Student: The target is a protein-tyrosine-phosphatase from Flavobacteriia: MFFFSKSVYLIDFLDGITDIHNHILPGIDDGSPDIDTTLDMIRAMKSLGLKNCIATPHTMEDYYGNDQSKIKLVFNNTISELEATDGRGFIVSTASEYMMDSKLEQIVENNDYLCIHKNYLLTELSYFQRPDNLEELVFKMCQKGLVPILAHPERYRYIKSVDSFQDLKSRGFELQLNLLSLSKHYGEQAFQKSKLLLENGMYDCLGTDAHKVLHLEKIKEIKIKEKLTPQIKKLVENHKLRFSI

The starting binder is a nanobody, numbered sequentially along its chain: QVQLQESGGGLVQPGGSLRLSCAASGFTFGDYAMSWVRQAPGEGREWVSYIGPNGISTYYADSVKGRFTIARDNVKNTLYLLMDSLKSDDTAVYYCARLAGPFAPPDDDDGYDVWGQGTQVTVSS

Where do they meet?

Tutor: Mostly on target loops. The binder's CDR2 lies against the target's Glu61, Asp62 and Tyr63. Binder Trp47, Tyr50, Tyr59, Leu99 and Pro106 gather around target Phe128, while Asp107 and Asp108 in CDR3 form salt bridges with target Arg157. All structures and binding effects here are computed, not measured in a laboratory.

Student: Will glycine in place of Pro105 let the binder engage the target more strongly?

Tutor: Yes, more strongly, by prediction. This CDR3 proline rests against target Arg157, whereas glycine only grazes target Tyr127 and Arg155. The binder shifts, giving up some CDR2 packing while its own Asp62 gains a salt bridge to target Lys160. A more flexible backbone may let the loop settle differently. The swap carries forward.

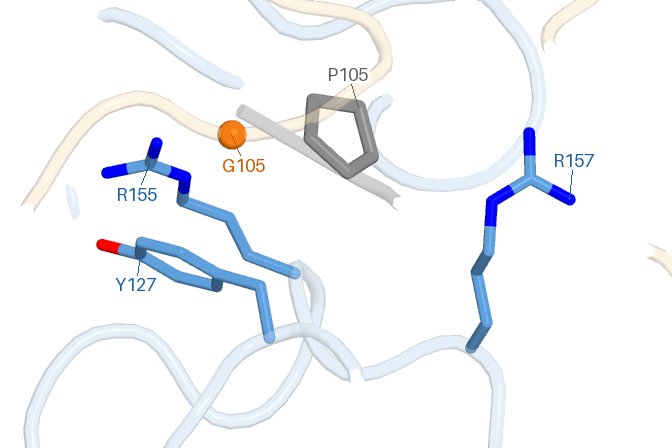
Glycine in place of Pro105, with the old side chain gray, the new one orange, and target Tyr127, Arg155 and Arg157 blue. Only one of the repeated predictions is pictured each time, with dashes for its possible hydrogen bonds; a bond that most other predictions lack is treated as absent in the text.

Student: Is it true, as my colleague thinks, that tryptophan in place of Pro106 with histidine in place of Asp110 binds more poorly than the best design so far?

Tutor: No, predicted binding is comparable. Pro106's contact with target Phe128 disappears, as do Asp110's hydrogen bonds to target His185 and His215 and its salt bridge to Lys212. Neither replacement finds a lasting partner, but the binder moves and regains CDR2 contacts, which may compensate. Neither swap is kept.

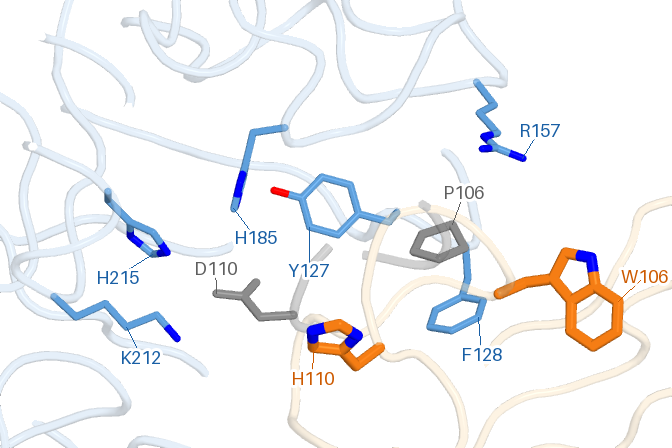
Tryptophan in place of Pro106 and histidine in place of Asp110, with target Tyr127, Phe128, Arg157, His185, Lys212 and His215.

Student: How does predicted affinity change with tyrosine in place of Phe103?

Tutor: It falls. This CDR3 phenylalanine sits against target His58, Met60, Tyr64 and Glu124. Tyrosine lies against target Asp30 and His211 instead, with a backbone hydrogen bond to Arg155. Its added hydroxyl may suit the ring's old niche poorly, so phenylalanine stays.

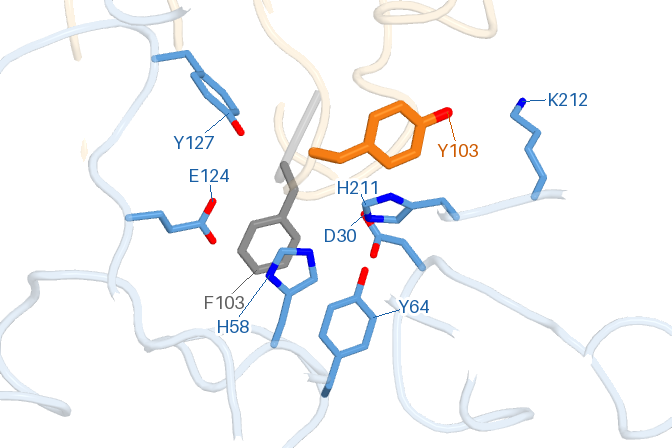
Tyrosine in place of Phe103, with target Asp30, His58, Tyr64, Glu124 and His211.

Student: Should I expect leucine in place of Asp109 to boost binding?

Tutor: No, expect a large decline. This CDR3 aspartate forms a salt bridge with target Lys218 and lies against His185, hydrogen-bonding backbone to backbone. Leucine holds neither partner, and binder Asp108 also loses its salt bridge to target Arg155. Removing the charge may unsettle this stretch of loop. The swap is dropped.

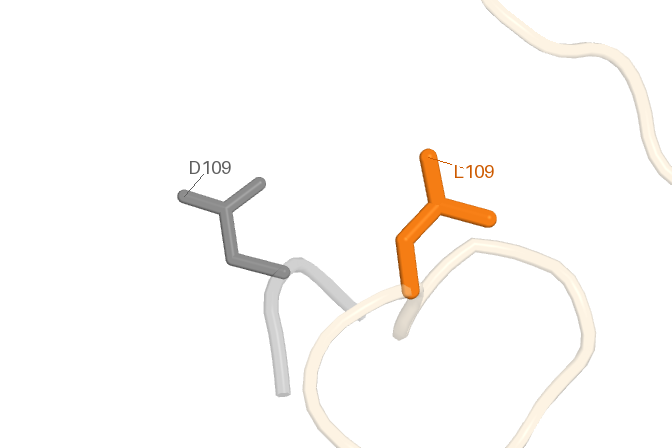
Leucine in place of Asp109, with the old binder laid onto the new pose.

Student: Does binding survive serine in place of Asp110 intact?

Tutor: Yes, it is predicted to stay intact. Serine gives up the aspartate's links to target His185, Lys212 and His215, but the binder shifts, and its Pro53 and Ile56 return to the target loop around Asp62. The trade appears even, and the swap is not kept.

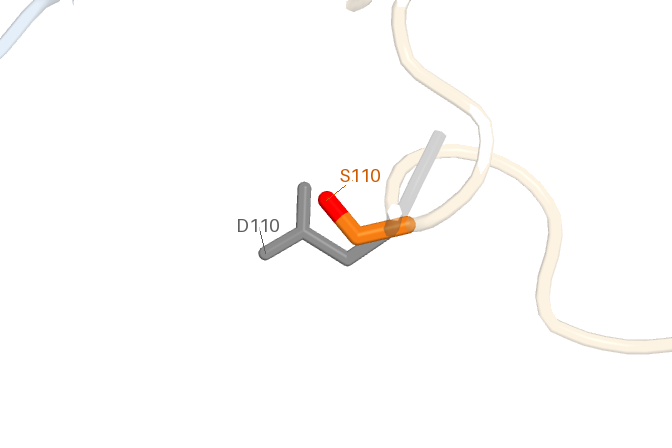
Serine in place of Asp110, with the old binder overlaid on the new pose.

Student: Will lysine in place of Asp109, with glutamine in place of Asp110, let the binder engage more strongly?

Tutor: No, about as strongly in the model. Both positions lose their target contacts, while the repositioned binder brings its Ala33 and Pro53 to target Tyr63. Neither swap is kept. Since an acid at 109 is dispensable here, lost charge alone cannot explain leucine's large decline.

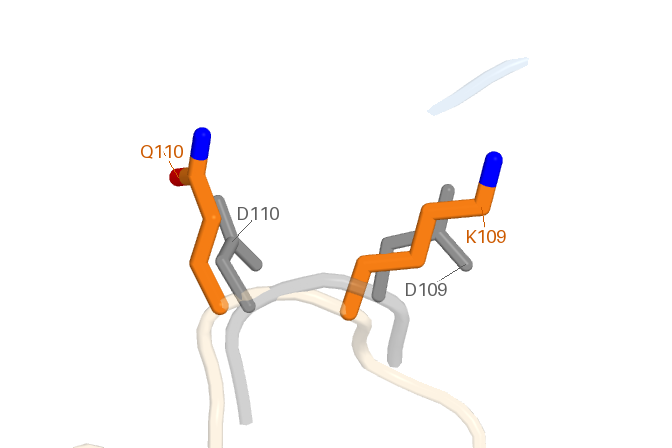
Lysine in place of Asp109 and glutamine in place of Asp110, with the old binder laid onto the new pose.

Student: My colleague thinks tryptophan in place of Asp108 binds more poorly than the best design so far. Is that true?

Tutor: No, computed binding is comparable. The aspartate pairs with target Arg155 and touches Tyr186, whereas tryptophan lies against target Tyr127 and Arg157. The binder again shifts toward target Tyr63. New packing may offset the lost salt bridge, and the aspartate stays.

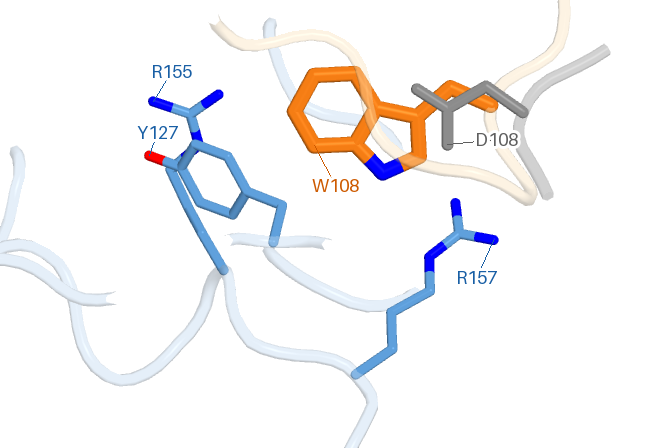
Tryptophan in place of Asp108, old binder overlaid on the new pose, with target Tyr127, Arg155 and Arg157.

Student: Describe the change in predicted affinity with leucine in place of Phe29.

Tutor: Predicted affinity falls. Neither residue at this CDR1 position keeps in contact with the target. The changes elsewhere resemble those in neutral trials, so contacts do not explain the fall. Phenylalanine, which may support the binder's own fold, stays.

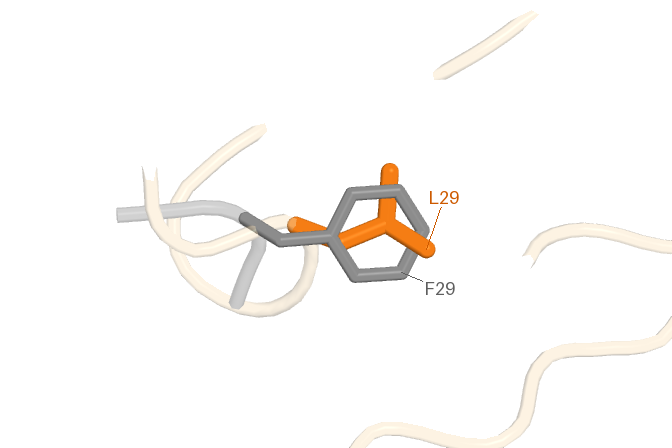
Leucine in place of Phe29, with the old binder laid onto the new pose.

Student: Should I expect a boost from isoleucine in place of Gly105?

Tutor: No, expect no change. Isoleucine rests on target Tyr127, which glycine only brushes, but binder Tyr59 loses a hydrogen bond to target Gln129. Glycine stays, though its earlier advantage may reflect the removal of proline more than any special flexibility.

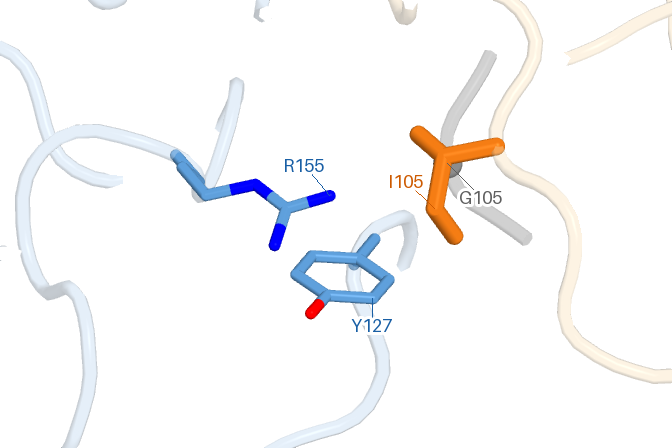
Isoleucine in place of Gly105, with target Tyr127 and Arg155.

Student: Does binding survive arginine in place of Asn54 together with tyrosine in place of Ala104?

Tutor: Yes, and it is predicted to improve. Asn54 in CDR2 has no stable partner in the best design so far. Arginine hydrogen-bonds to the backbone of target Glu61, lies against target Asp62 and makes a backbone hydrogen bond there too. Its positive charge plausibly suits this acidic loop. Tyr104, like alanine, only skims target Tyr127 and Phe128. The binder shifts, restoring packing by its Pro53 and Ile56 and losing the salt bridge to target Lys160. Both swaps carry forward, and neither can be credited alone.

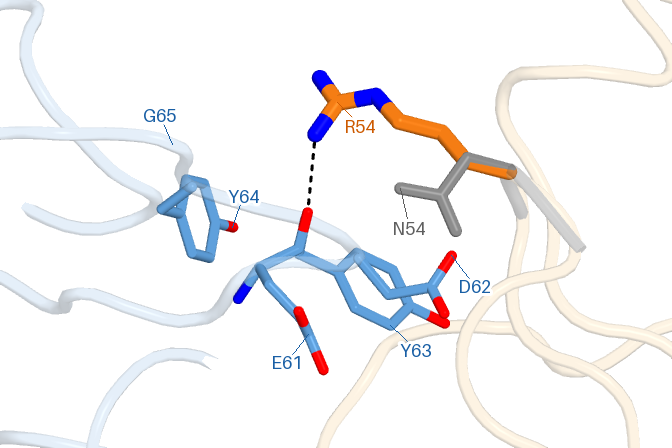
Arginine in place of Asn54, old binder overlaid on the new pose, with target Glu61 through Gly65.

Student: Will glutamate in place of Asp109 make the binder engage more strongly?

Tutor: No, about as strongly, by prediction. In the current pose Asp109 has no lasting hold on the target, and the longer acid finds none either. The aspartate stays.

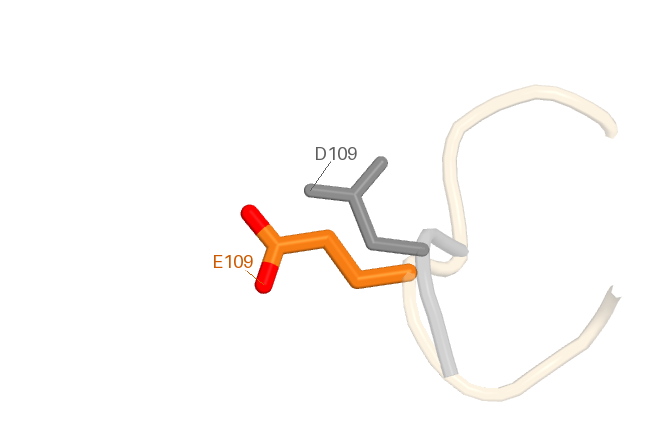
Glutamate in place of the binder's Asp109.

Student: Is my colleague right that serine in place of Phe103 binds more poorly than the best design so far?

Tutor: No, it is predicted to bind more strongly. The ring's packing against target His58, Met60 and Tyr127 gives way to a hydrogen bond to target Asp30 and a backbone hydrogen bond to Arg155. Binder Pro102 settles against target Asp30 and Met60, and binder Ala33 against target Tyr63, although binder Asp108 loses its salt bridge to target Arg157. Tyrosine makes the same backbone bond in an earlier design yet fares worse, so serine's small size and its bond to Asp30 may be what matters. The swap carries forward.

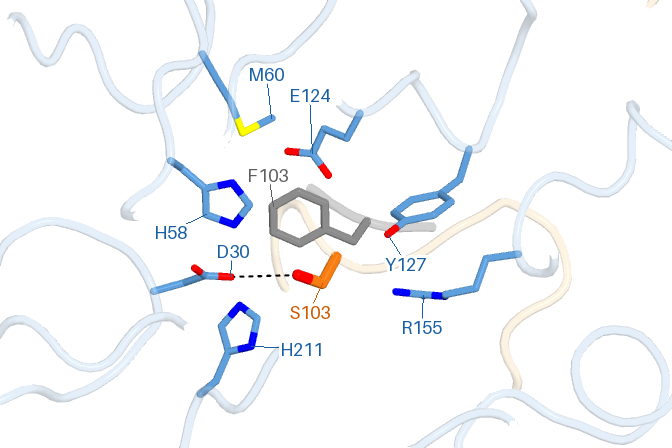
Serine in place of Phe103, with target Asp30, His58, Met60, Tyr127 and Arg155.

Student: What happens to predicted affinity with proline in place of Tyr104?

Tutor: It falls. Both residues only graze target Tyr127 and Phe128, but their CDR3 neighbours suffer: Pro102 leaves target Tyr64, Ser103 loses target Asp30, and Asp108 loses target Arg155. Proline's constrained backbone may distort the loop, so tyrosine stays.

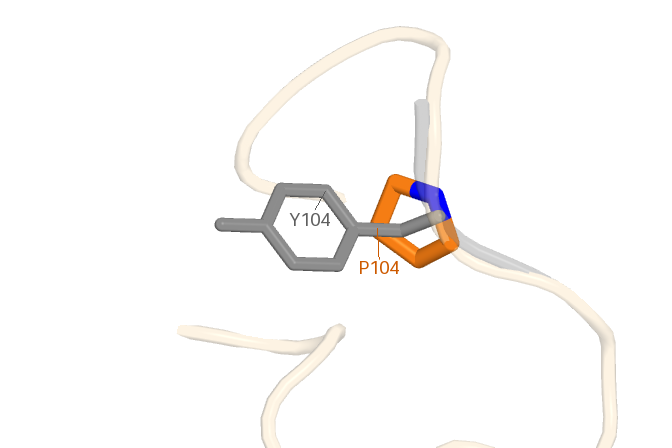
Proline in place of the binder's Tyr104.

Student: Should I expect phenylalanine in place of Leu99 to boost binding?

Tutor: No, expect a decline. Both side chains at this CDR3 position meet target Phe128, so the contacts offer no explanation. Perhaps a rigid ring fits less well among the aromatics already there. Leucine stays.

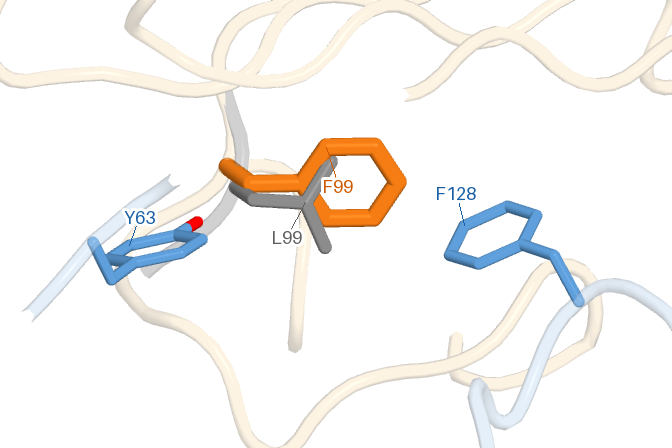
Phenylalanine in place of Leu99, with target Tyr63 and Phe128.

Student: Does binding survive asparagine in place of Pro53 intact?

Tutor: No, predicted binding weakens. Proline nestles against target Asp62 and Tyr63. Asparagine hydrogen-bonds to both backbones but no longer packs against Tyr63. The new bonds may not repay the cost of shedding water and losing proline's shape, so proline stays.

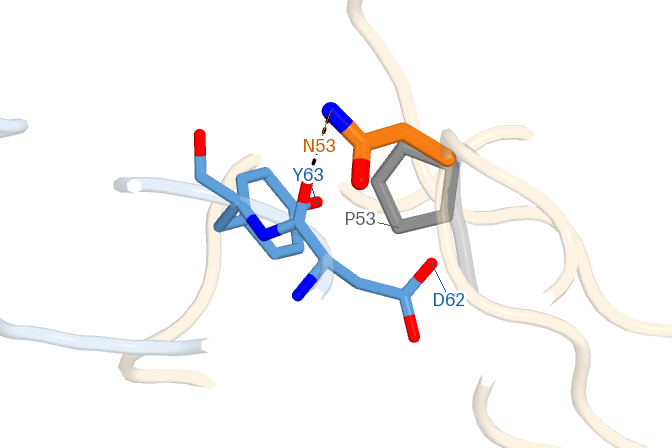
Asparagine in place of Pro53, with target Asp62 and Tyr63.

Student: Will histidine in place of Gly55 let the binder engage more strongly?

Tutor: No, less strongly in the model. Glycine hardly reaches target Asp62, while histidine gains a backbone hydrogen bond to it, so contacts do not account for the loss. This CDR2 turn may need a backbone shape that glycine adopts more easily. Glycine stays.

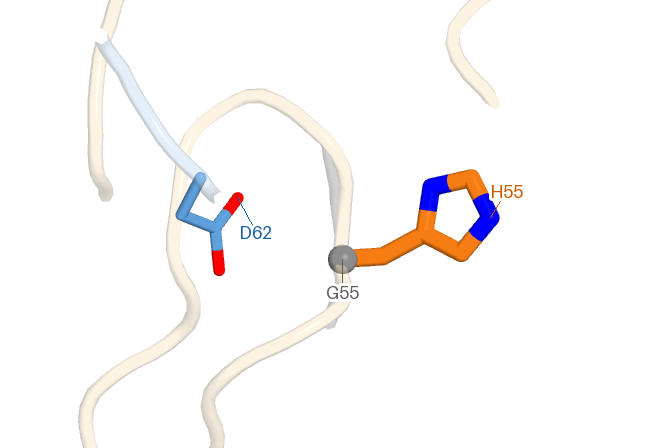
Histidine in place of Gly55, with target Asp62.

Student: My colleague thinks tryptophan in place of Pro102 with glutamine in place of Tyr112 binds more poorly than the best design so far. Is that so?

Tutor: Yes, predicted binding is far poorer. Proline fits against target Asp30, Met60, Tyr63 and Tyr64. Tryptophan hydrogen-bonds to Asp30 and spreads onto target His58, Met99, Glu124 and Tyr127, but binder Ala33 loses target Tyr63 and binder Ile56 loses target Asp62. Either residue at 112 merely brushes target Phe128. The bulky ring may pry the neighbouring loops away, though the two swaps cannot be judged separately. Both are dropped.

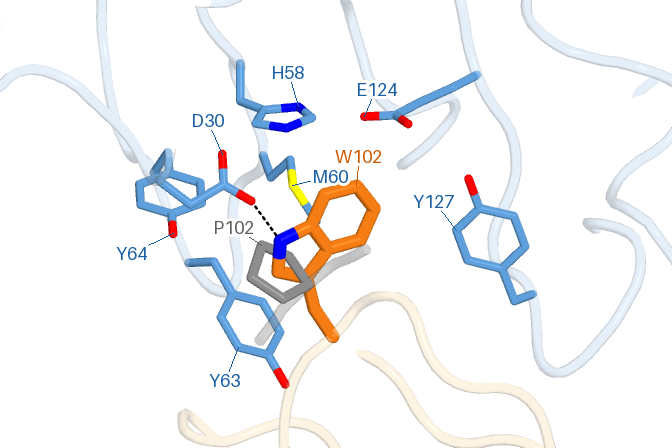
Tryptophan in place of Pro102, with target Asp30, His58, Met60, Tyr63, Tyr64, Glu124 and Tyr127.

Student: Which design is best overall?

Tutor: The one with Arg54, Ser103, Tyr104 and Gly105. It is predicted to bind far better than the start, and its interface is modelled with confidence. Its sequence is: QVQLQESGGGLVQPGGSLRLSCAASGFTFGDYAMSWVRQAPGEGREWVSYIGPRGISTYYADSVKGRFTIARDNVKNTLYLLMDSLKSDDTAVYYCARLAGPSYGPDDDDGYDVWGQGTQVTVSS

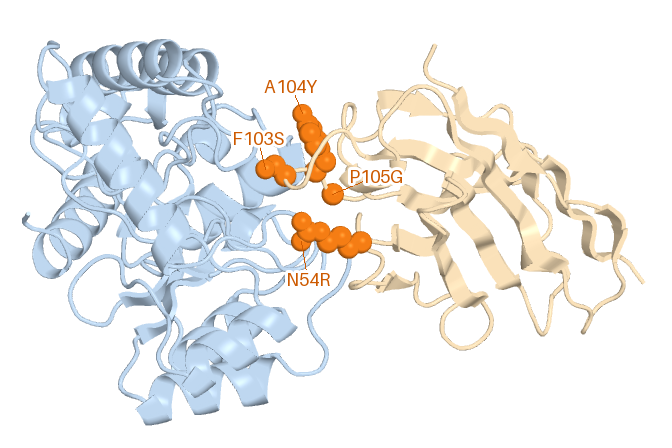
The whole final complex, with the target pale blue, the binder pale orange and side chains that differ from the start as orange spheres.

Student: What does this target want from a binder?

Tutor: The predictions favor a hold on three patches. Target Phe128 takes a hydrophobic surround from binder Trp47, Tyr50, Tyr59, Leu99 and Pro106. The target loop from Glu61 to Tyr63 takes packing from binder Ala33 and Pro53 and hydrogen bonds from Arg54, Ile56 and Ser57, though arginine's benefit is seen only alongside Tyr104. Target Asp30, Arg155 and Arg157 suit a CDR3 with compact Pro102, small polar Ser103, and acids at 107 and 108, although 108 also tolerates tryptophan in an earlier design.

In the binder, the predictions also favor keeping Phe29 and Gly55, and avoiding proline at 104 or 105, asparagine at 53, phenylalanine at 99, tyrosine at 103, leucine at 109, and tryptophan at 102 paired with glutamine at 112. Extra contacts at one position do not reliably raise predicted affinity, so judge each swap by how all the loops sit afterward.